# Side-chain replacements in a nanobody against a GIY-YIG protein

A phenylalanine that follows two prolines in a loop is the landmark of this site on a GIY-YIG domain-containing protein from Hyphomicrobium. Beside the loop run strands that offer both hydrophobic side chains and backbone hydrogen-bonding partners.

Target sequence: MGLQGFAPQKNVERIPAVYWPGVSGALHLHWAFSCRELPPFAAGHFNYVFVRSMPDGERTPLFIGETANFIERMQDHEQWRNAICLGMNEVHVNLSADSYWGRRLIESDLLQTHRPPLNRG

Starting nanobody (VHH): EVQLVESGGGLVQPGGSLRLSCTTSTSDFTNIAIGWYRQAPGKQRELVASILGDGSADYADSMKGRFTISRDNARNTVFLEMNNLTTEDTAVYYCNAFIIFPDDELASYWGQGTQVTVSS

The predicted pose of the binder on its target:
């Protein structure tokens, strides 16, 4: 919950914005979530980055992907366990694409800039 | 100010059914997802079901076939129909919405919860 004993209920949480640059020069807006508490739209369509976030604020992309159903994807996502072993603690979610092709363009743009260790192959 | 109000909880016998409602206080925002979570005593909060603005829905595996999420956009209300309830379904049920504001800010809003108790 993270809210207790204050004035009129504080039941709102602002989600941190993180911009990941792509090779096109675009800055792709993402929303940073703890990997321990995924949002309810995890069943939806979005682009995502598995991220290791350090106390000094450094963020390292470990895997870049897109999905039409993140919950189903996560049930057998081989890179989830690998990312956890590499210290993943955040999932960054980009909601800007309206279509499969839009998500693929964003994914490709990010992959050509960042080359995360778990996307090698 | 956005508020979410849950209702429809209560006491029900095993095998029974309940319908929960979550109503938002305003329609001045882009609603991208509404989800139902539950939290039993001593356990972590878990996602039960979610529904997007276009009506597409998904469910946690243990709820498939028993729970149905739906929305009535005209009334800004999301429903969770729960069937074949067991004592394992006893929990406080929370509705949660993610809302994007015009200045590209994303916020998560929680209701106060509604208690569901499944007991003989």
């Amino acid at each position: 919950m993270g809210l207790q004993g204050f004035a009129p209920q504080k039941n709102v949480e602002r989600i941190p914005a993180v911009y990941w640059p792509g090779v096109s020069g675009a800055l792709h807006l993402h929303w940073a979530f703890s990997c321990r508490e995924l949002p309810p739209f995890a069943a939806g369509h979005f682009n995502y980055v598995f991220v290791r976030s350090m106390p000094d604020g450094e963020r390292t992309p470990l895997f870049i992907g897109e999905t039409a159903n993140f919950i189903e994807r996560m049930q057998d996502h081989e890179q989830w366990r690998n990312a956890i072993c590499l210290g993943m603690n955040e999932v960054h979610v980009n909601l800007s694409a309206d279509s499969y092709w839009g998500r693929r363009l964003i994914e490709s743009d990010l992959l050509q800039t960042h080359r995360p260790p778990l996307n090698r192959g | 100010e956005v508020q979410l109000v849950e209702s429809g909880g209560g006491l029900v016998q095993p095998g029974g059914s309940l319908r929960l409602s979550c109503t938002t206080s305003t329609s001045d925002f882009t609603n991208i997802a509404i989800g139902w979570y539950r939290q039993a005593p001593g356990k972590q909060r878990e996602l039960v079901a979610s529904i997007l603005g276009d009506g597409s829905a998904d469910y946690a595996d243990s709820m498939k076939g028993r729970f149905t999420i739906s929305r009535d956009n005209a009334r800004n209300t999301v429903f969770l129909e729960m069937n074949n309830l067991t004592t394992e379904d006893t929990a406080v049920y929370y509705c949660n919405a993610f809302i994007i504001f015009p200045d590209d800010e994303l916020a998560s809003y929680w209701g106060q919860g509604t208690q569901v108790t499944v007991s003989s």

Every structure and outcome here is computed, and none has been tested by experiment. Numbering is sequential along each chain and follows no antibody scheme.

At the start, all three of the binder's variable loops, the CDRs, meet target F41. CDR3 and the framework just after it also run along target N11 to I15. Each variant is made from the running best, initially the starting nanobody, and compared with it.

## I32→F

Binder I32, in CDR1, rests against target F41. Given I32→F, predicted binding drops sharply. The variant cannot be placed reliably on the target, so its contacts are unknown. One possibility is that a rigid ring needs more room than this position offers.

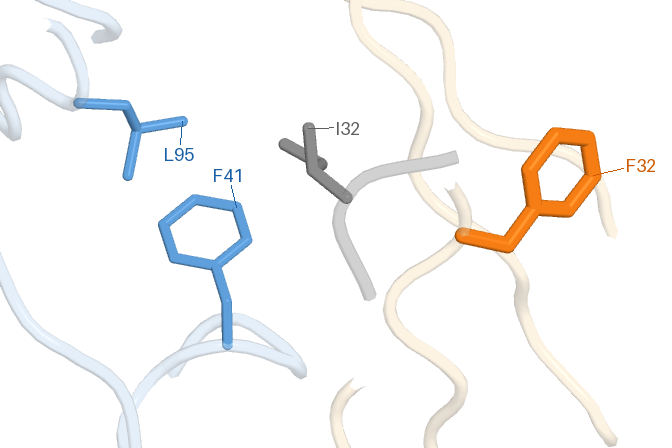
I32→F with target F41 and L95, showing the old side chain in gray, the new one in orange and target residues in blue. Throughout, dashed lines are the polar contacts of just the one model drawn; the text counts only contacts that most of the models share.

## D104→W

Binder D104, in CDR3, lies against target L29. D104→W probably makes a worse binder. No dependable arrangement of the complex emerges. Tryptophan might seem a natural partner for leucine, but its bulk may not suit this part of the loop.

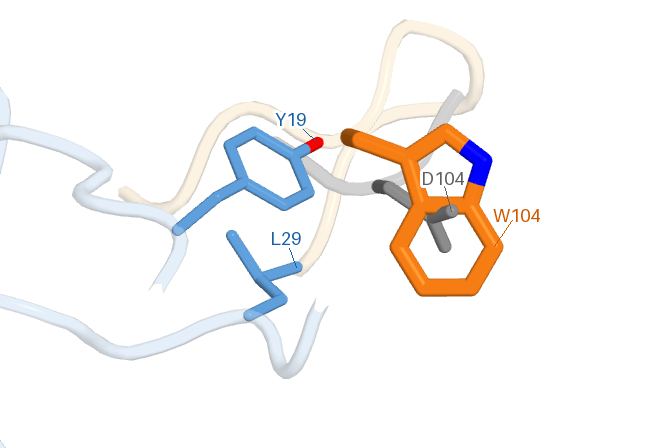
D104→W with target Y19 and L29.

## F98→L

Binder F98, in CDR3, reaches across target I15, F33, P39, P40 and F41. In the model, F98→L appears favorable to binding, and this variant becomes the running best.

Leucine keeps target F33, P40 and F41. Elsewhere, binder Y37 and W110 gain contact with target E37, and binder D58 with target I71. A smaller hydrophobic residue may let the surrounding surfaces settle closer, even though it touches less itself.

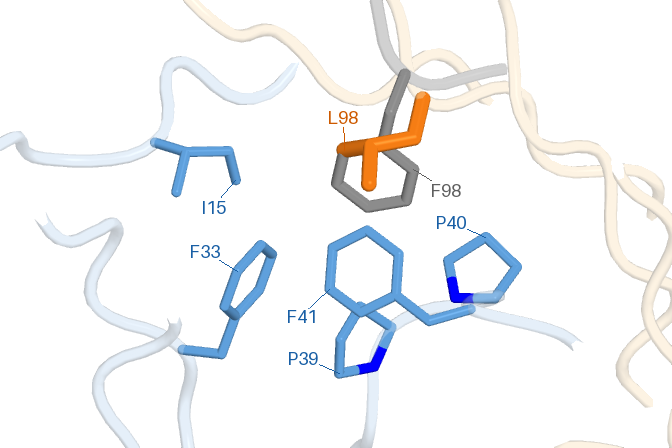
F98→L with target I15, F33, P39, P40 and F41.

## L98→F and Y109→S

This variant restores phenylalanine at binder L98, which meets target F33, P40 and F41, and puts serine at CDR3 Y109, which covers target V12. It is predicted to perform far worse than the running best.

Its placement is too uncertain to give contacts. The reversal undoes a favorable replacement, and serine may leave the valine uncovered, but the cost of Y109→S is not tested alone.

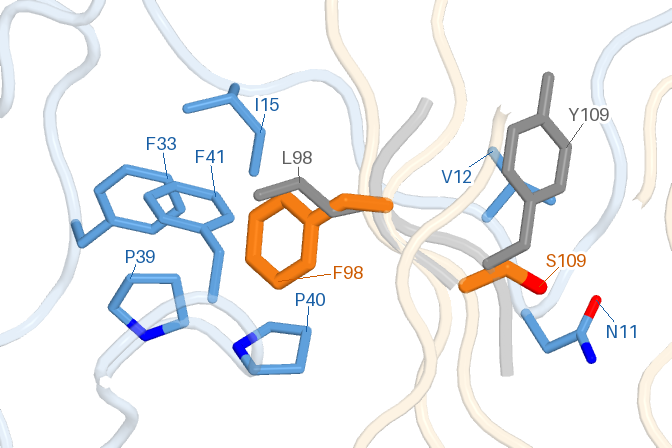
L98→F and Y109→S with target residues including V12, F33, P40 and F41.

## L98→R

Arginine now replaces binder L98 amid target F33, P40 and F41. The binder with L98→R is expected to underperform the running best by a wide margin. The model finds no trustworthy fit. Burying a charge among nonpolar rings probably costs hydration that nothing there repays.

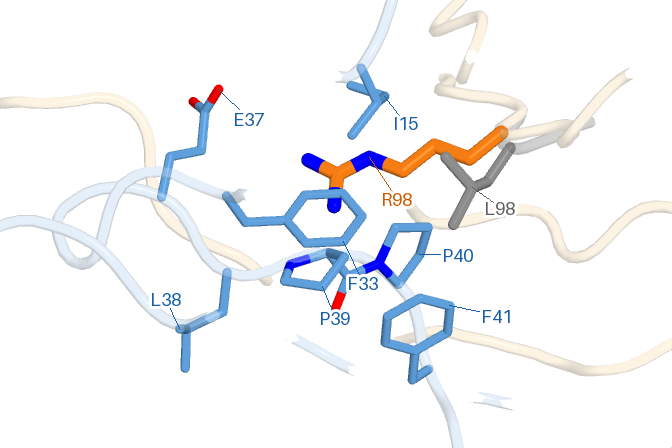
L98→R, laid onto the earlier design's pose, with target residues including F33, P40 and F41.

## A33→V and D104→E

In the running best, CDR1 A33 sits against target P40, while binder D104 only grazes target W31. The short version for A33→V with D104→E: likely worse binding.

Valine touches target P40 and F41, and glutamate reaches target L29. These added contacts do not explain the decline, and either replacement could be responsible.

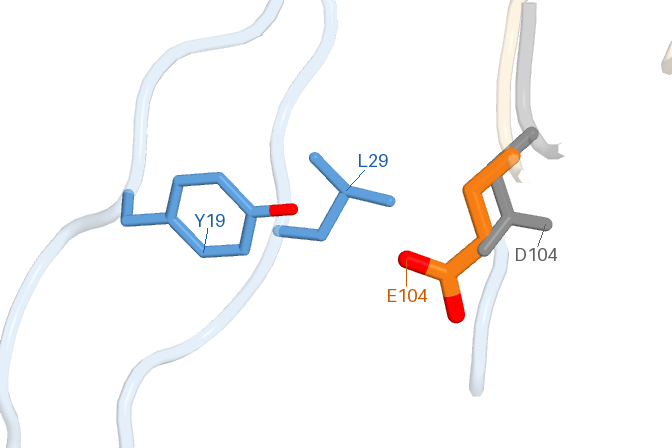
D104→E with target Y19 and L29.

## S50→Y

Binder S50, in CDR2, is tucked against target P40. With S50→Y, modelled binding falls steeply. No reliable complex is available to inspect, but a plausible inference is that tyrosine crowds the target loop where serine fits.

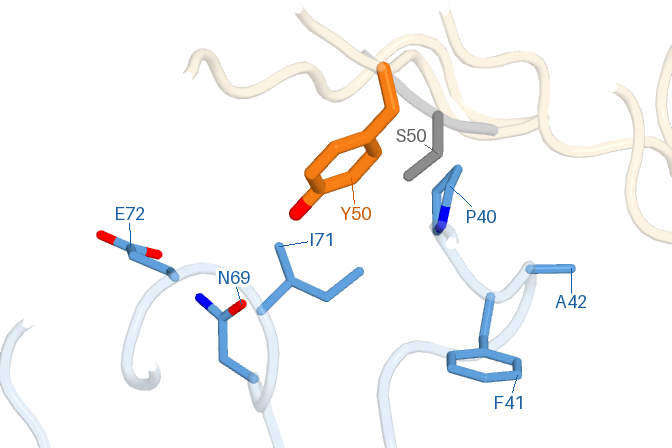
S50→Y with target residues including P40, F41, A42 and I71.

## G35→N

Binder G35, at the end of CDR1, makes only glancing contact with target P40. G35→N is marked as a probable loss in predicted binding.

Asparagine presses on that proline and binder L106 gains target F33, but binder W110 loses target E37. Adding a side chain where there was none may disturb the fit nearby.

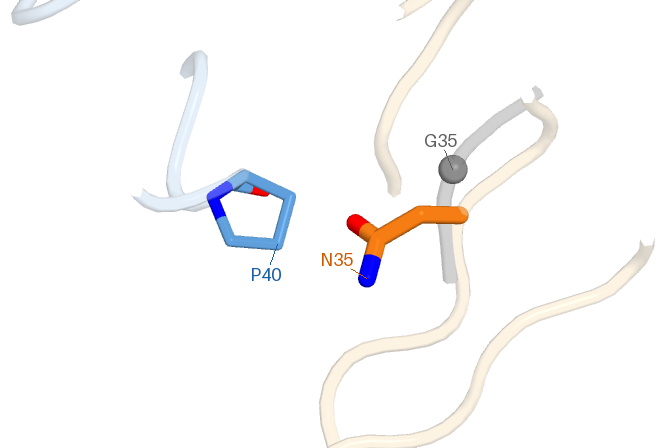
G35→N with target P40.

## A107→L

Binder A107, in CDR3, lies against target R14. It seems from the prediction that A107→L favors binding, so it joins L98 in the running best.

Leucine touches the same arginine. Below its charged tip, arginine has a hydrocarbon stem, which a longer nonpolar side chain may cover more fully than alanine can.

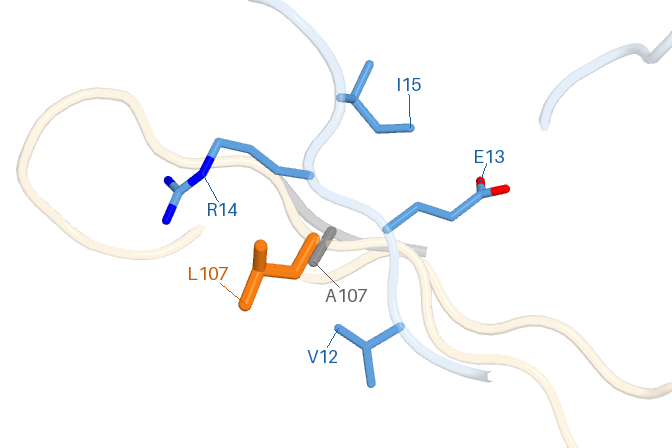
A107→L with target V12, E13, R14 and I15.

## S56→R and D104→P

Binder S56, in CDR2, has no consistent partner on the target. Binder D104 now hydrogen-bonds to target Y19 and touches L29. The form with S56→R and D104→P is computed to perform better than the running best, and both replacements are carried forward.

Arginine hydrogen-bonds to target H45, while proline gives up the bond to Y19 and nestles against target L29 and W31. Arginine's reach may help, as may proline's stiffening of CDR3, but this pairing cannot divide the credit.

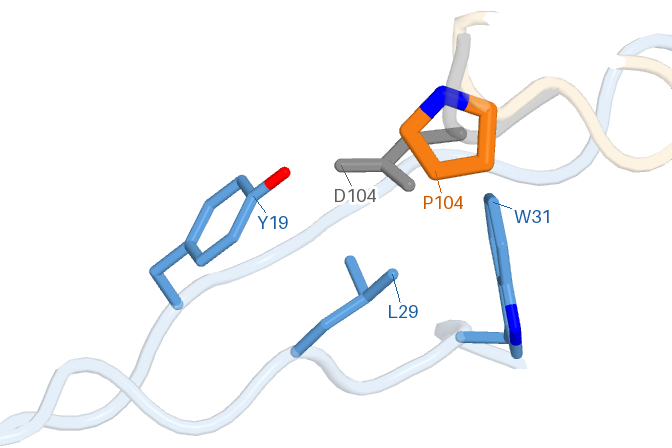
D104→P with target Y19, L29 and W31.

## G35→N in the updated background

Binder G35 still just brushes target P40, now with R56, P104 and L107 present in the nanobody. The binder with G35→N is predicted to fall short of the running best.

Asparagine only skims target P39 and P40. Binder Q44 gains a hydrogen bond to target R36, and binder L98 adds target I15 and P39. However, binder A33 leaves target P40 and F41, and binder Y37 loses its hydrogen bond to the backbone of target L38. Both backgrounds suggest that glycine lets the target loop seat better.

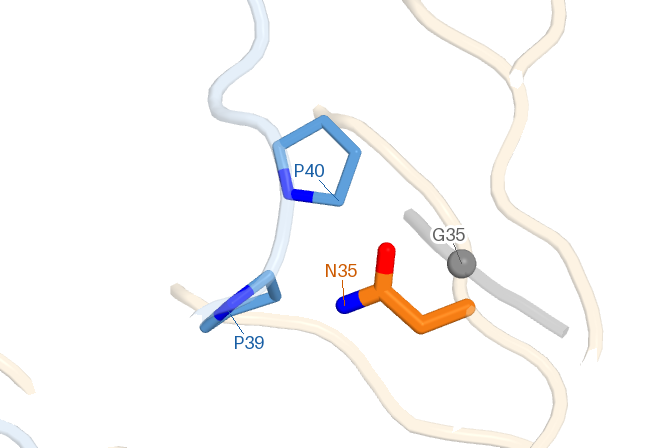
G35→N with target P39 and P40.

## A57→S

Binder A57, in CDR2, makes no lasting contact with the target. In brief, A57→S likely leaves binding unchanged, and the running best keeps alanine. Serine only grazes target A43, which suggests a position at the edge of the interface.

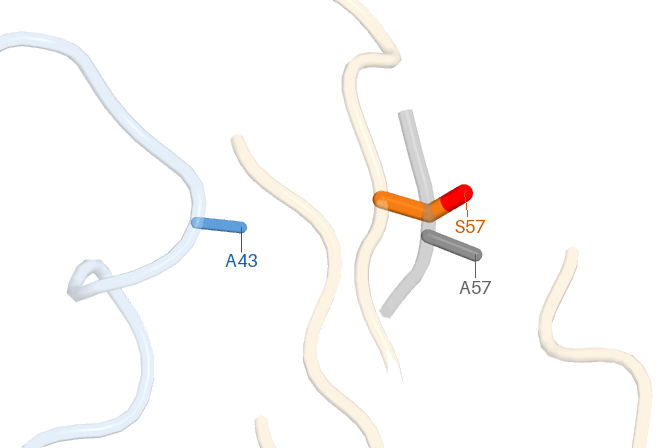
A57→S with target A43.

## S50→E

Glutamate replaces binder S50 beside target P40. Given this replacement, computed binding drops a long way.

Glutamate hydrogen-bonds to the backbone of target A42. Meanwhile, binder A33 loses target P40, binder Y37 its bond to target L38, and binder W110 its contact with target E37. Accommodating the longer, charged side chain apparently costs more than the new bond returns.

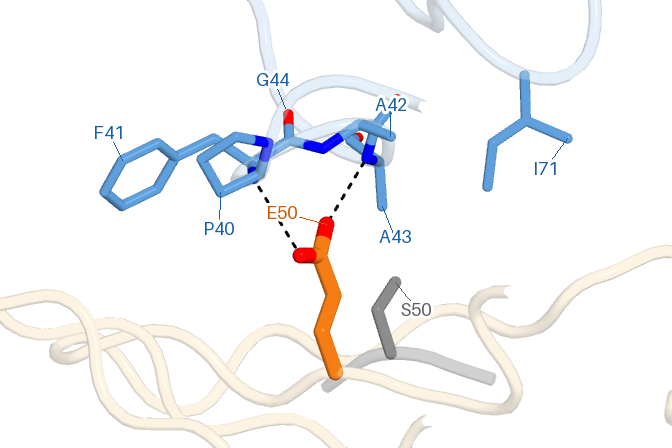
S50→E with target residues including P40, F41 and A42.

## L98→Y and P104→H

Binder L98 contacts target F33, P40 and F41, and binder P104 contacts target L29 and W31. Together, L98→Y and P104→H probably make a much worse binder.

Tyrosine keeps leucine's partners and adds target I15, histidine only brushes target Y19, L29 and W31, and binder W110 loses target E37. That last contact is also absent with the original F98, hinting that a ring here holds the framework away. Looser packing by histidine could contribute too.

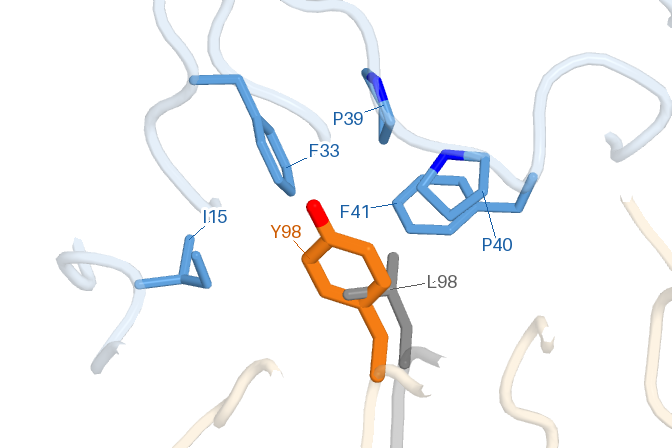
L98→Y with target I15, F33, P39, P40 and F41.

## P104→I

Here binder P104, against target L29 and W31, changes alone. Placed in the running best, P104→I appears unfavorable to predicted binding.

Isoleucine touches both residues, though binder A33 loses target P40. Nonpolar contact thus seems insufficient: proline's compact ring or constrained backbone may shape CDR3 in a way that isoleucine does not.

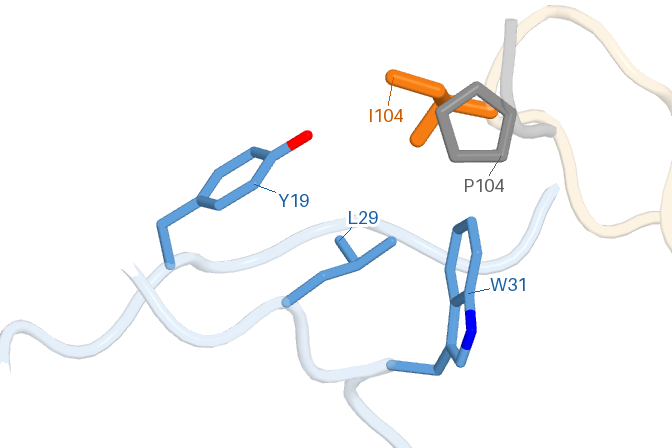
P104→I with target Y19, L29 and W31.

## I34→T and I100→L

Binder I34, in CDR1, scarcely meets target P40, and binder I100, in CDR3, has no regular target partner. The form with I34→T and I100→L is expected to perform on a par with the running best, and neither replacement is kept.

Threonine stays at the fringe of target P40, and leucine lightly touches target W31. Neither position seems to bear much of the interface, although opposing effects could cancel.

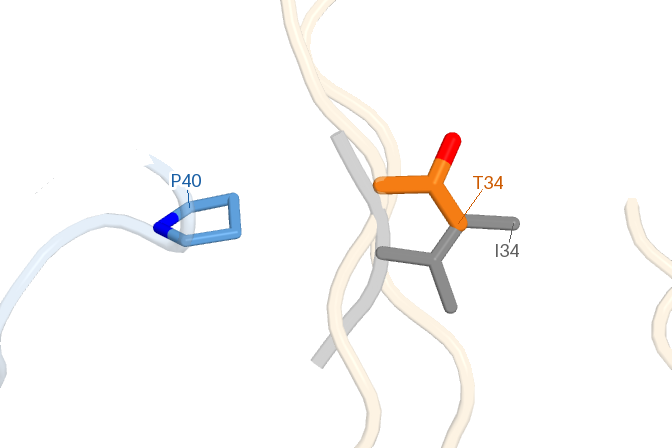
I34→T with target P40.

## S50→K

Lysine takes the place of binder S50, next to target P40. In the prediction, this binder trails far behind the running best.

Lysine lies against target P40 and F41, but binder A33 loses P40 and binder W110 loses target E37. Since positive, negative and aromatic replacements all fare badly here, size is a likelier common cause than charge.

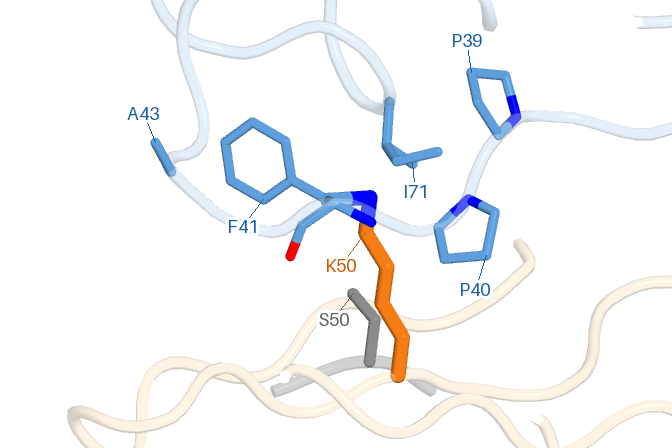
S50→K with target residues including P39, P40 and F41.

## S50→W and L106→M

Binder S50 touches target P40. Binder L106, in CDR3, rests on target I15 and W31 and shares a backbone hydrogen bond with I15. The short version for S50→W with L106→M: weaker binding is expected.

The nanobody shifts on the target. Tryptophan contacts target P40 and F41 and hydrogen-bonds to the P40 backbone, while methionine keeps leucine's interactions and adds target F33 and F41. Binder A33 again loses target P40, and binder W110 loses target E37. The shift may make room for tryptophan at the expense of those contacts, but the replacements cannot be judged separately.

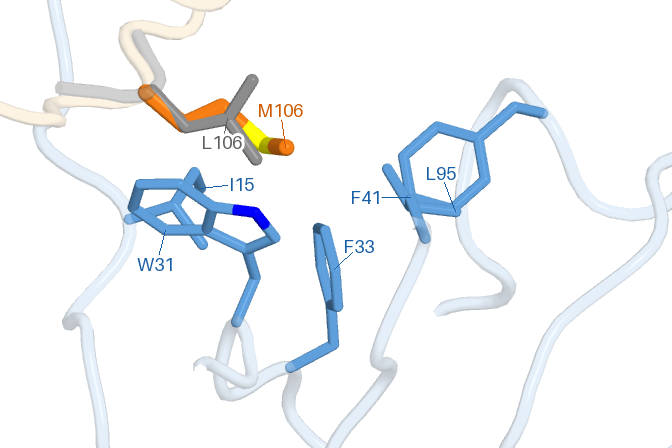
L106→M with target I15, W31, F33, F41 and L95.

## The final design: S56→R, F98→L, D104→P and A107→L

The overall best carries these four replacements. It is predicted to bind far better than the starting nanobody, and its interface is modelled with confidence.

Final sequence: EVQLVESGGGLVQPGGSLRLSCTTSTSDFTNIAIGWYRQAPGKQRELVASILGDGRADYADSMKGRFTISRDNARNTVFLEMNNLTTEDTAVYYCNALIIFPDPELLSYWGQGTQVTVSS

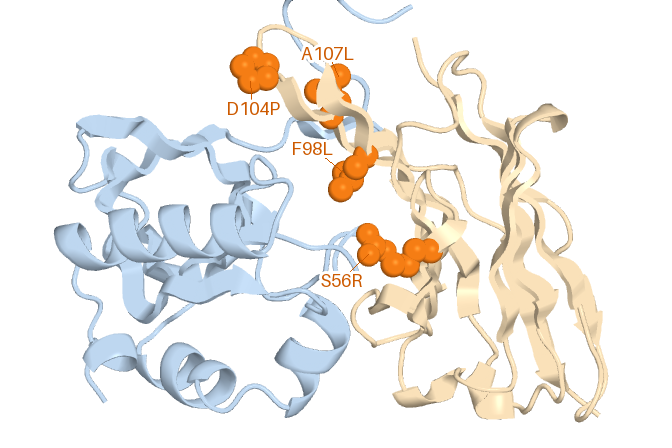
The whole final complex, with the target pale blue, the binder pale orange and side chains that differ from the start as orange spheres.

## What this target wants from a binder

Around target P40 and F41, the predictions favor a close fit with modest side chains. Binder position 98 prefers leucine to phenylalanine or arginine, and the best design keeps A33, G35 and S50 small, with L52 against target F41. The framework holds the same loop: binder R45 forms a salt bridge with target E37, binder Y37 and W110 touch that glutamate, and Y37 bonds to the backbone of target L38.

Along the strands, binder L106, S108 and W110 make backbone hydrogen bonds with target I15, E13 and N11, respectively. Binder E105 pairs with target R14, and binder Y109 covers target V12. Here the predictions favor leucine over alanine at binder position 107. They also favor proline at 104, against target L29 and W31, together with arginine at 56, reaching target H45.

The changes to avoid, by these predictions, are bulk at binder position 50, asparagine at 35, phenylalanine at 32, a buried charge at 98 and large hydrophobic residues at 104. A new local contact is a poor guide when it comes at the expense of the fit around the target's proline loop.